Interviewer: The target is a bacterial DUF448 domain-containing protein, with this sequence: MEKHIPLRTCLVCRRRLEKQELHRFVRDDDGFLLYDAGKSLPGRGFYLCCRGGCLEKYLQLPRKYSNRYGIKGIAPGSLEQLEKVGPIESAKK

The starting minibinder is: QSRLIRYFYEFFRRLGRALGLDDDTIERIIREGREQGSIFDEMDYMADYLEDQAEQLGDEEIEDELIAAFDAFFDRFFRVYRAQ

Folding the sequences together gives this model.
């Protein structure tokens, strides 16, 4: 029996990766992504790589990568949460 | 709740057949979805599969229609789900 790996697609790079390599978000009623740190929130999931700059690219041009899903960007409270839990690698530590 | 997930399976079957998938493939993906652990992972897995299949066809209009169809279904599904 073949093992089945739960892959999901990053909004930015479009690569399919294992869930633990991706941040999960759910869209709210206003079209903003809420960060799902526990991977337990009800709703359709949207994913961005935890590493490799995809979150930074997304923040520069959110509509480029997610307008087709009705998503405007990441909610401000979720951005603060991402900084506390898993840093966006900045140019300066 | 069990009625909702059966409705999702019927919806998935309709979309899968429209994309040209055979019944054996459709039923296999449903079975694999059930093994994902949670209903949210199940639905994410199955939608991601079909959207990937549509992307391989290279028809952007079909891909966008599929995305919109799942989006509408998920919105209704989770509204009912949360009300319970």
């Amino acid at each position: 029996m073949e093992k089945h790996i739960p892959l999901r697609t990053c909004l930015v790079c479009r690569r399919r990766l294992e869930k633990q390599e991706l941040h999960r978000f759910v869209r709210d009623d206003d079209g903003f992504l809420l960060y799902d740190a526990g991977k337990s929130l009800p709703g359709r999931g949207f994913y961005l790589c935890c590493r490799g700059g995809c979150l930074e690219k997304y923040l520069q041009l959110p509509r480029k990568y997610s307008n087709r899903y009705g998503i405007k960007g990441i909610a401000p409270g979720s951005l603060e949460q991402l900084e506390k839990v898993g840093p966006i690698e900045s140019a300066k530590k | 709740q069990s009625r909702l997930i059966r409705y999702f399976y019927e919806f998935f079957r309709r979309l899968g057949r429209a994309l040209g998938l055979d019944d054996d493939t459709i039923e296999r993906i449903i079975r694999e979805g059930r093994e994902q652990g949670s209903i949210f992972d199940e639905m994410d897995y199955m939608a991601d599969y079909l959207e990937d299949q549509a992307e391989q066809l290279g028809d952007e209009e079909i891909e966008d229609e599929l995305i919109a169809a799942f989006d509408a279904f998920f919105d209704r599904f989770f509204r009912v789900y949360r009300a319970q």

Designer: Every structure and effect on binding here is computed, a plausible estimate rather than a measurement.

Interviewer: Would swapping the starting design for the D44N variant improve our hit?

Designer: No, it's a predicted setback. In binder helix 3, D44 forms a salt bridge with target R24, rests against R8, and hydrogen-bonds to Y47 and the G45 backbone. Asparagine keeps the shape but loses the charge, and no reliable pose emerges. This basic site probably needs the carboxylate.

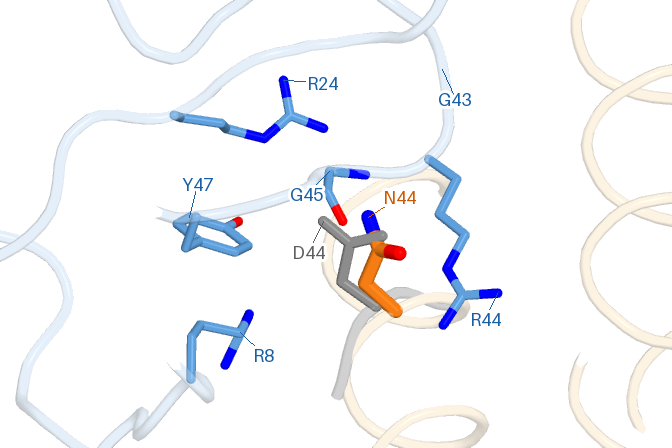
D44N laid onto the earlier pose near target R8, R24 and Y47, with the old side chain gray, the new one orange and target residues blue. Each close-up shows one of several predicted models, with close polar atoms joined by dashes; the discussion ignores those that don't recur across predictions.

Interviewer: Should D64Q go into the affinity-maturation round?

Designer: No, it seems to undermine predicted binding. D64, in binder helix 4, pairs with target R68. Neutral glutamine leaves the placement uncertain, suggesting that negative charge is useful here.

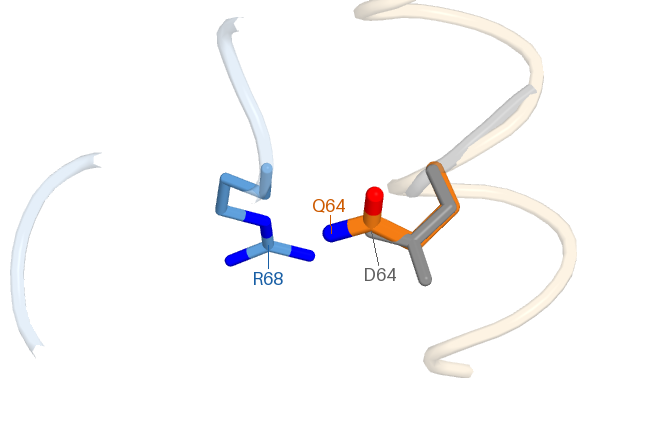
D64Q laid onto the earlier pose beside target R68.

Interviewer: Before I put F40W on the order sheet, does it hurt binding?

Designer: No, it's predicted to help. In binder helix 3, phenylalanine lies against target L41 and P42, whereas tryptophan covers P42 and G43. Its broader ring may suit the exposed proline and glycine of this loop. The variant becomes the incumbent.

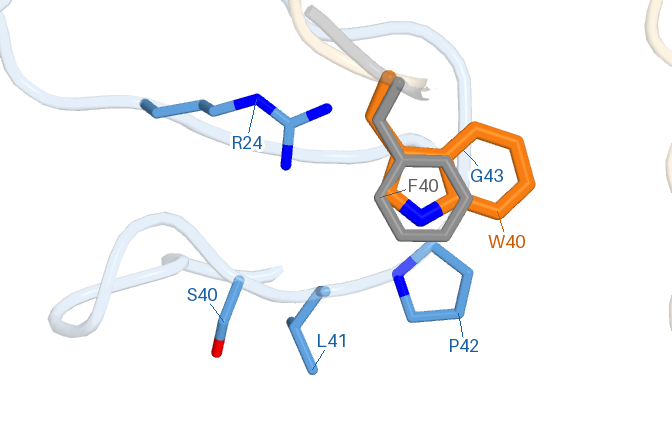
F40W beside target L41, P42 and G43.

Interviewer: Would I67Y likely compromise the binder's hold?

Designer: Yes, the hold is expected to weaken. I67, in binder helix 4, nestles against target R68 and Y69. Tyrosine yields no dependable pose, perhaps because its ring is too bulky for that space.

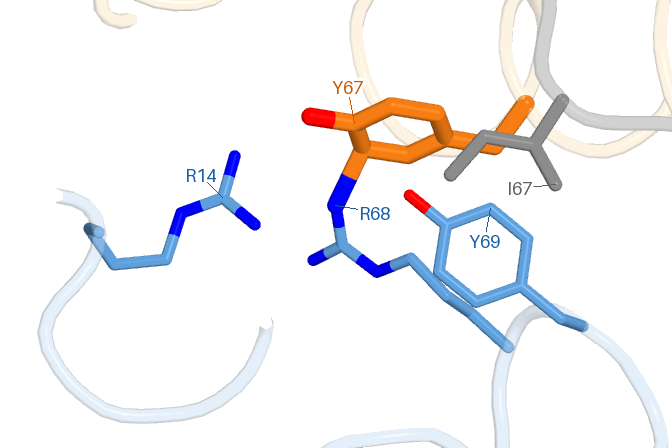
I67Y near target R68 and Y69.

Interviewer: Would replacing the incumbent with the F74R variant improve our hit?

Designer: No, it's a large predicted setback. F74, in binder helix 4, leans on target R44, and aromatic faces pair well with arginine. The change presumably trades that packing for repulsion, and the pose becomes uncertain.

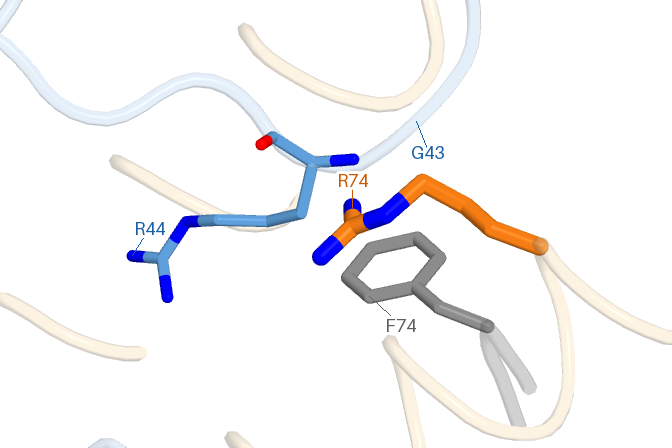
F74R near target G43 and R44.

Interviewer: Does R31Q belong in the maturation round?

Designer: It's optional, as predicted binding seems unaffected. Neither side chain makes lasting contact with the target from this spot in binder helix 2. The incumbent keeps R31.

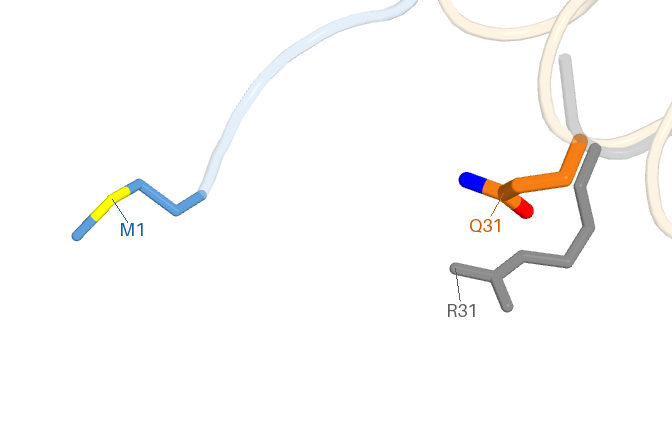
R31Q shown with target M1.

Interviewer: Before I order E51Q, does it hurt binding?

Designer: No, it's essentially neutral in the prediction. E51, in binder helix 3, bridges to target R44, while glutamine finds no stable partner. Binder E63 also stops packing against target R68. Those contacts appear dispensable, but the incumbent stays.

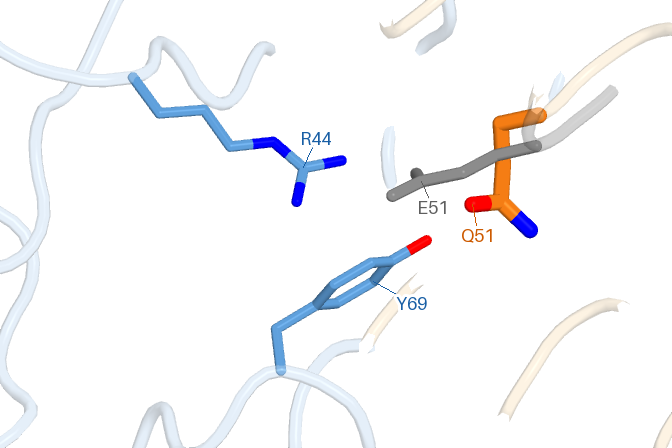
E51Q near target R44 and Y69.

Interviewer: Would E32D, E35R, E51K and I67F together compromise the hold?

Designer: Yes, severely, by prediction. In binder helix 2, E32 rests on target H4 and E35 grazes it. E51 pairs with target R44, and I67 fits against R68 and Y69. The variant has no trustworthy pose. Added positive charge and another ring at 67 are both suspects, but I can't separate the changes.

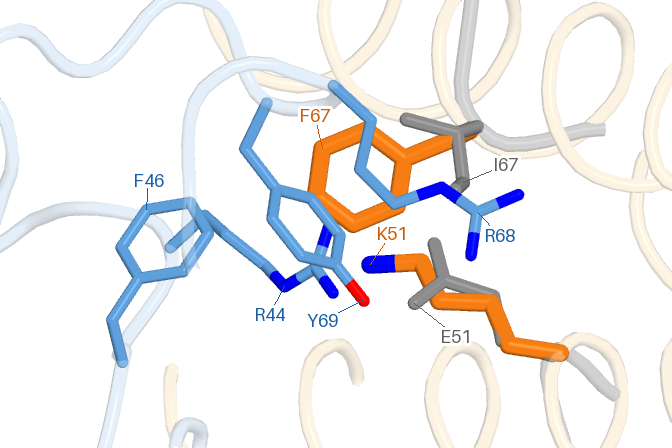
I67F and E51K laid onto the earlier pose near target R44, R68 and Y69.

Interviewer: Would switching to the D52H variant improve our hit?

Designer: Yes, it's a predicted improvement and the new incumbent. Both side chains lie against target R16 from binder helix 3. Histidine's flat ring might stack better on arginine, though the unchanged contact doesn't establish why it helps.

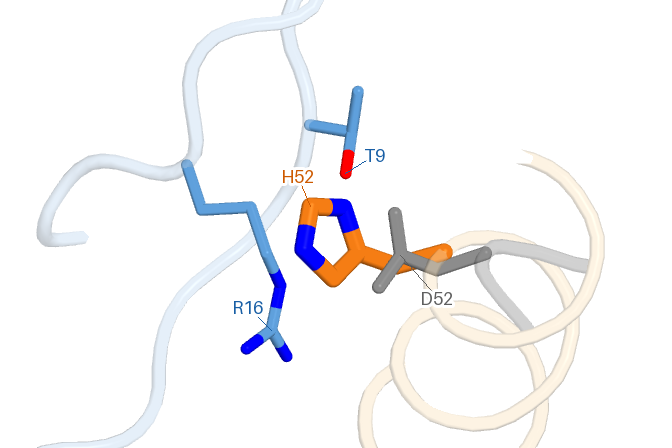
D52H near target T9 and R16.

Interviewer: Should F70L go into affinity maturation?

Designer: Yes, it seems to boost predicted binding, so we keep it. Either side chain, in binder helix 4, only brushes target R44. Elsewhere, binder D44 gains packing against target Y47 and binder E51 gains a hydrogen bond to target Y69, while binder Y45 loses hold of target H4. The smaller leucine may let the helices settle differently.

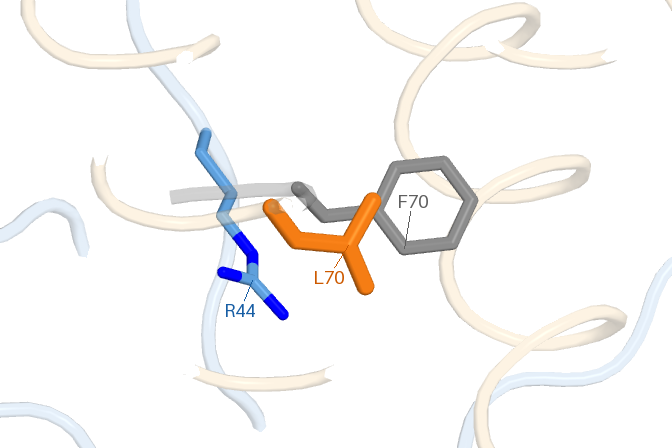
F70L beside target R44.

Interviewer: Before I order E51Q, D64E, D75R and R82K together, do they hurt binding?

Designer: No, the set is predicted to help, and it becomes the incumbent. Binder Q51 gives up the bridge to target R44 but keeps its hydrogen bond and packing with Y69. In binder helix 4, E64 only skims its former partner, target R68. R75 replaces a bridge to target R27 with a nearby like charge, and K82 drops the bridge R82 has been making to target D29. Binder Y81 gains contact with target P42. These contacts don't readily explain the gain, and no single change can take credit.

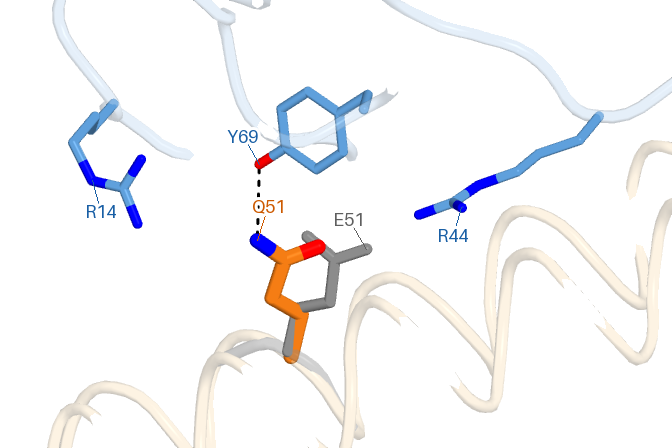
E51Q near target R14, R44 and Y69.

Interviewer: Is D71W likely to compromise the hold?

Designer: Yes, the predicted loss is large. D71, in binder helix 4, forms a salt bridge with target R27. Tryptophan removes the charge and adds bulk, either of which could explain why no convincing pose remains.

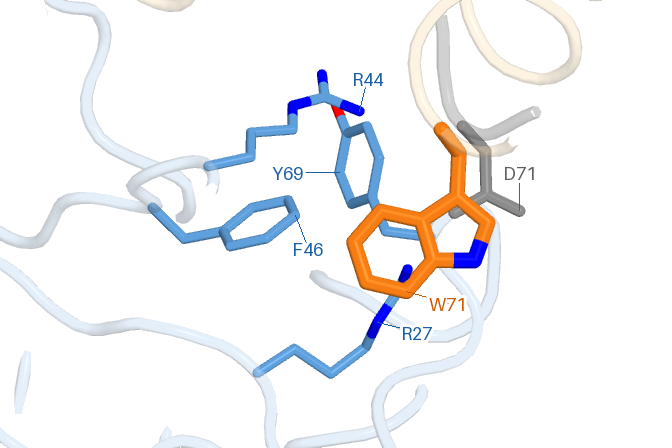
D71W laid onto the earlier pose near target R27, R44 and Y69.

Interviewer: Would trading the incumbent for the W40Y variant improve our hit?

Designer: No, it's a major predicted setback. Tyrosine touches target S40, L41 and P42 but gives up G43, and binder Q51 stops packing against target Y69. Like phenylalanine, it misses the glycine that tryptophan reaches, so covering P42 and G43 together may be what counts.

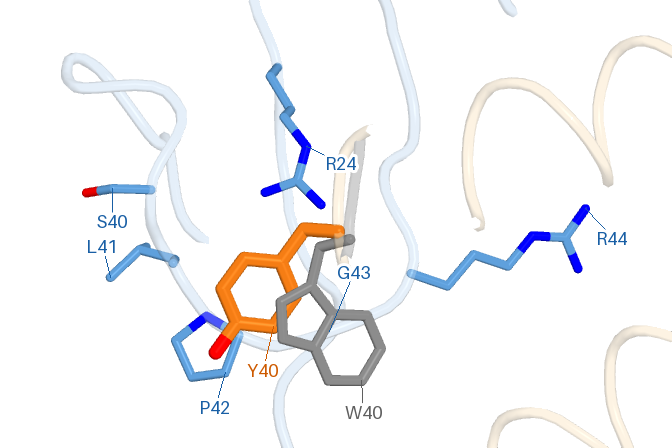
W40Y beside target S40, L41, P42 and G43.

Interviewer: Should E64D join the maturation round?

Designer: It's optional, with predicted binding about the same. Aspartate restores the salt bridge to target R68, which glutamate hardly reaches. Given the earlier glutamine result, having an acid here may matter more than forming that particular bridge. The incumbent keeps E64.

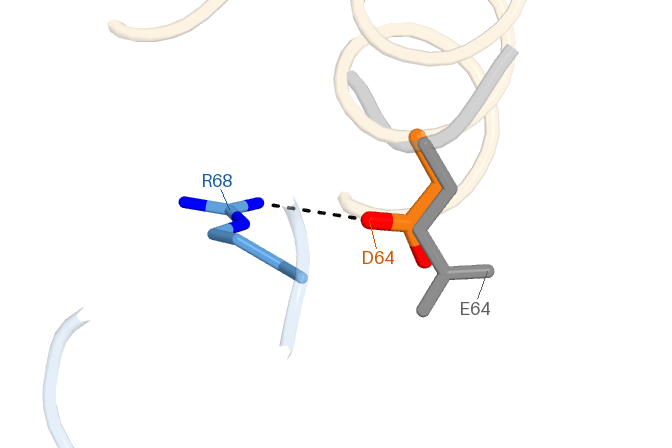
E64D beside target R68.

Interviewer: Before D71H goes on the order sheet, does it hurt binding?

Designer: Yes, predicted binding suffers badly. Histidine loses the bridge to target R27 and finds no lasting replacement. The binder shifts, and its Q51 lets go of target Y69. With this smaller ring also faring poorly, aspartate looks important for anchoring the pose.

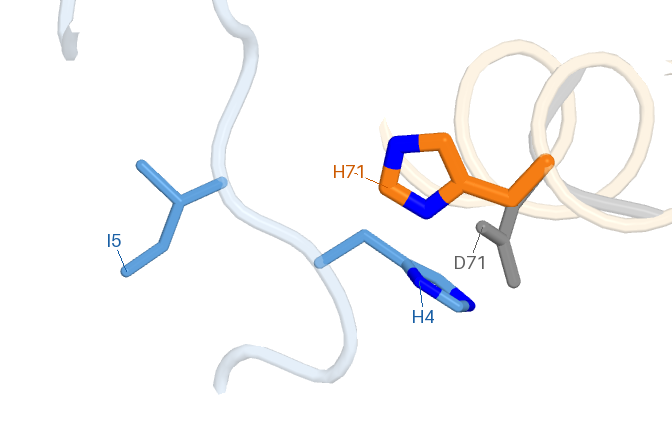
D71H, with the old binder laid onto the new pose, near target H4 and I5.

Interviewer: Would H52F, E55A, D71E and Y81A together compromise the hold?

Designer: Yes, they're expected to weaken it greatly. Binder F52 still meets target R16, but the alanines remove E55's bridge to target R14 and Y81's packing on P42. Binder E71 keeps target R27 and adds a bridge to R44 and contact with Y69. Binder Q51 gains a hydrogen bond to target R44 but stops packing against Y69. The alanines may cost more than the new contacts repay, or glutamate may be too long at 71. This trial can't say which.

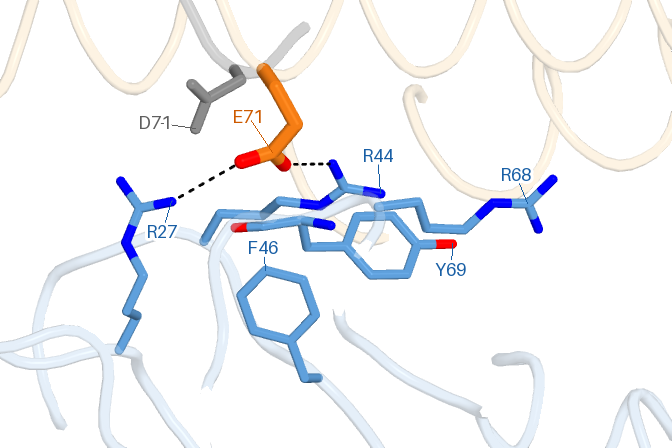
D71E near target R27, R44 and Y69.

Interviewer: Would a variant with Y49W, H52F, L70Y and F78M improve our hit?

Designer: No, it's a predicted setback. In binder helix 3, W49 loses tyrosine's faint touch on target R16, while F52 maintains its contact there. In helix 4, Y70 presses more fully on target R44, and M78 still covers P42 and G43. Binder F74 gains target G43, but binder Q51 loses packing with target Y69. A ring at 70 might undo leucine's benefit, though no change is isolated.

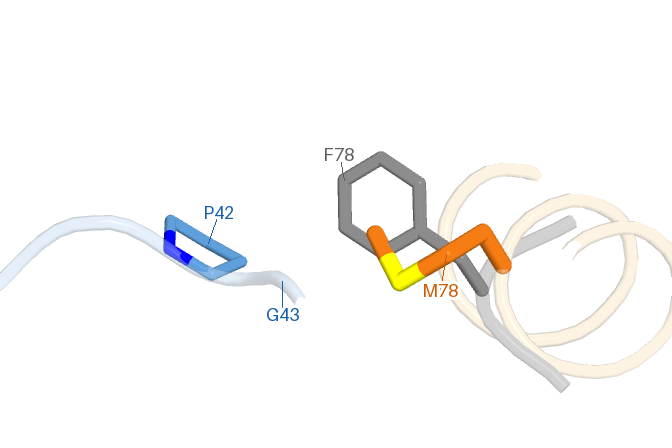
F78M beside target P42 and G43.

Interviewer: Which design comes out best overall?

Designer: The one carrying F40W, E51Q, D52H, D64E, F70L, D75R and R82K. It's predicted to bind far better than the start, with a confidently modelled interface. Its sequence is: QSRLIRYFYEFFRRLGRALGLDDDTIERIIREGREQGSIWDEMDYMADYLQHQAEQLGDEEIEEELIAALDAFFRRFFRVYKAQ

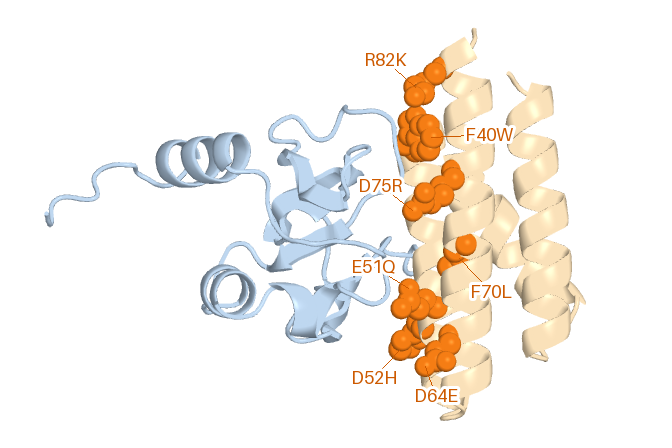
The final complex, with the target pale blue, the binder pale orange and side chains that differ from the start as orange spheres.

Interviewer: What does this target want from a binder?

Designer: The predictions favor well-placed acids on helices 3 and 4 facing its arginine-rich surface. The clearest cases are binder D44 against target R24 and binder D71 against target R27, with either acid at binder position 64. Binder D41, D48, E55 and E63 also pair with target R8 and K19, R16, R14 and R68, respectively, though none is tested alone.

For packing, they favor binder W40 over the target's P42 and G43, with binder F78 and Y81 alongside. They also favor binder F74 on target R44, binder H52 on target R16, binder I67 against target R68 and Y69, and leucine at binder position 70.

They argue against neutralizing binder position 44 or 64, putting rings at 67 or 71, shrinking W40, or placing arginine at 74. Not every salt bridge appears necessary, since the best design does without those from binder positions 51, 64, 75 and 82.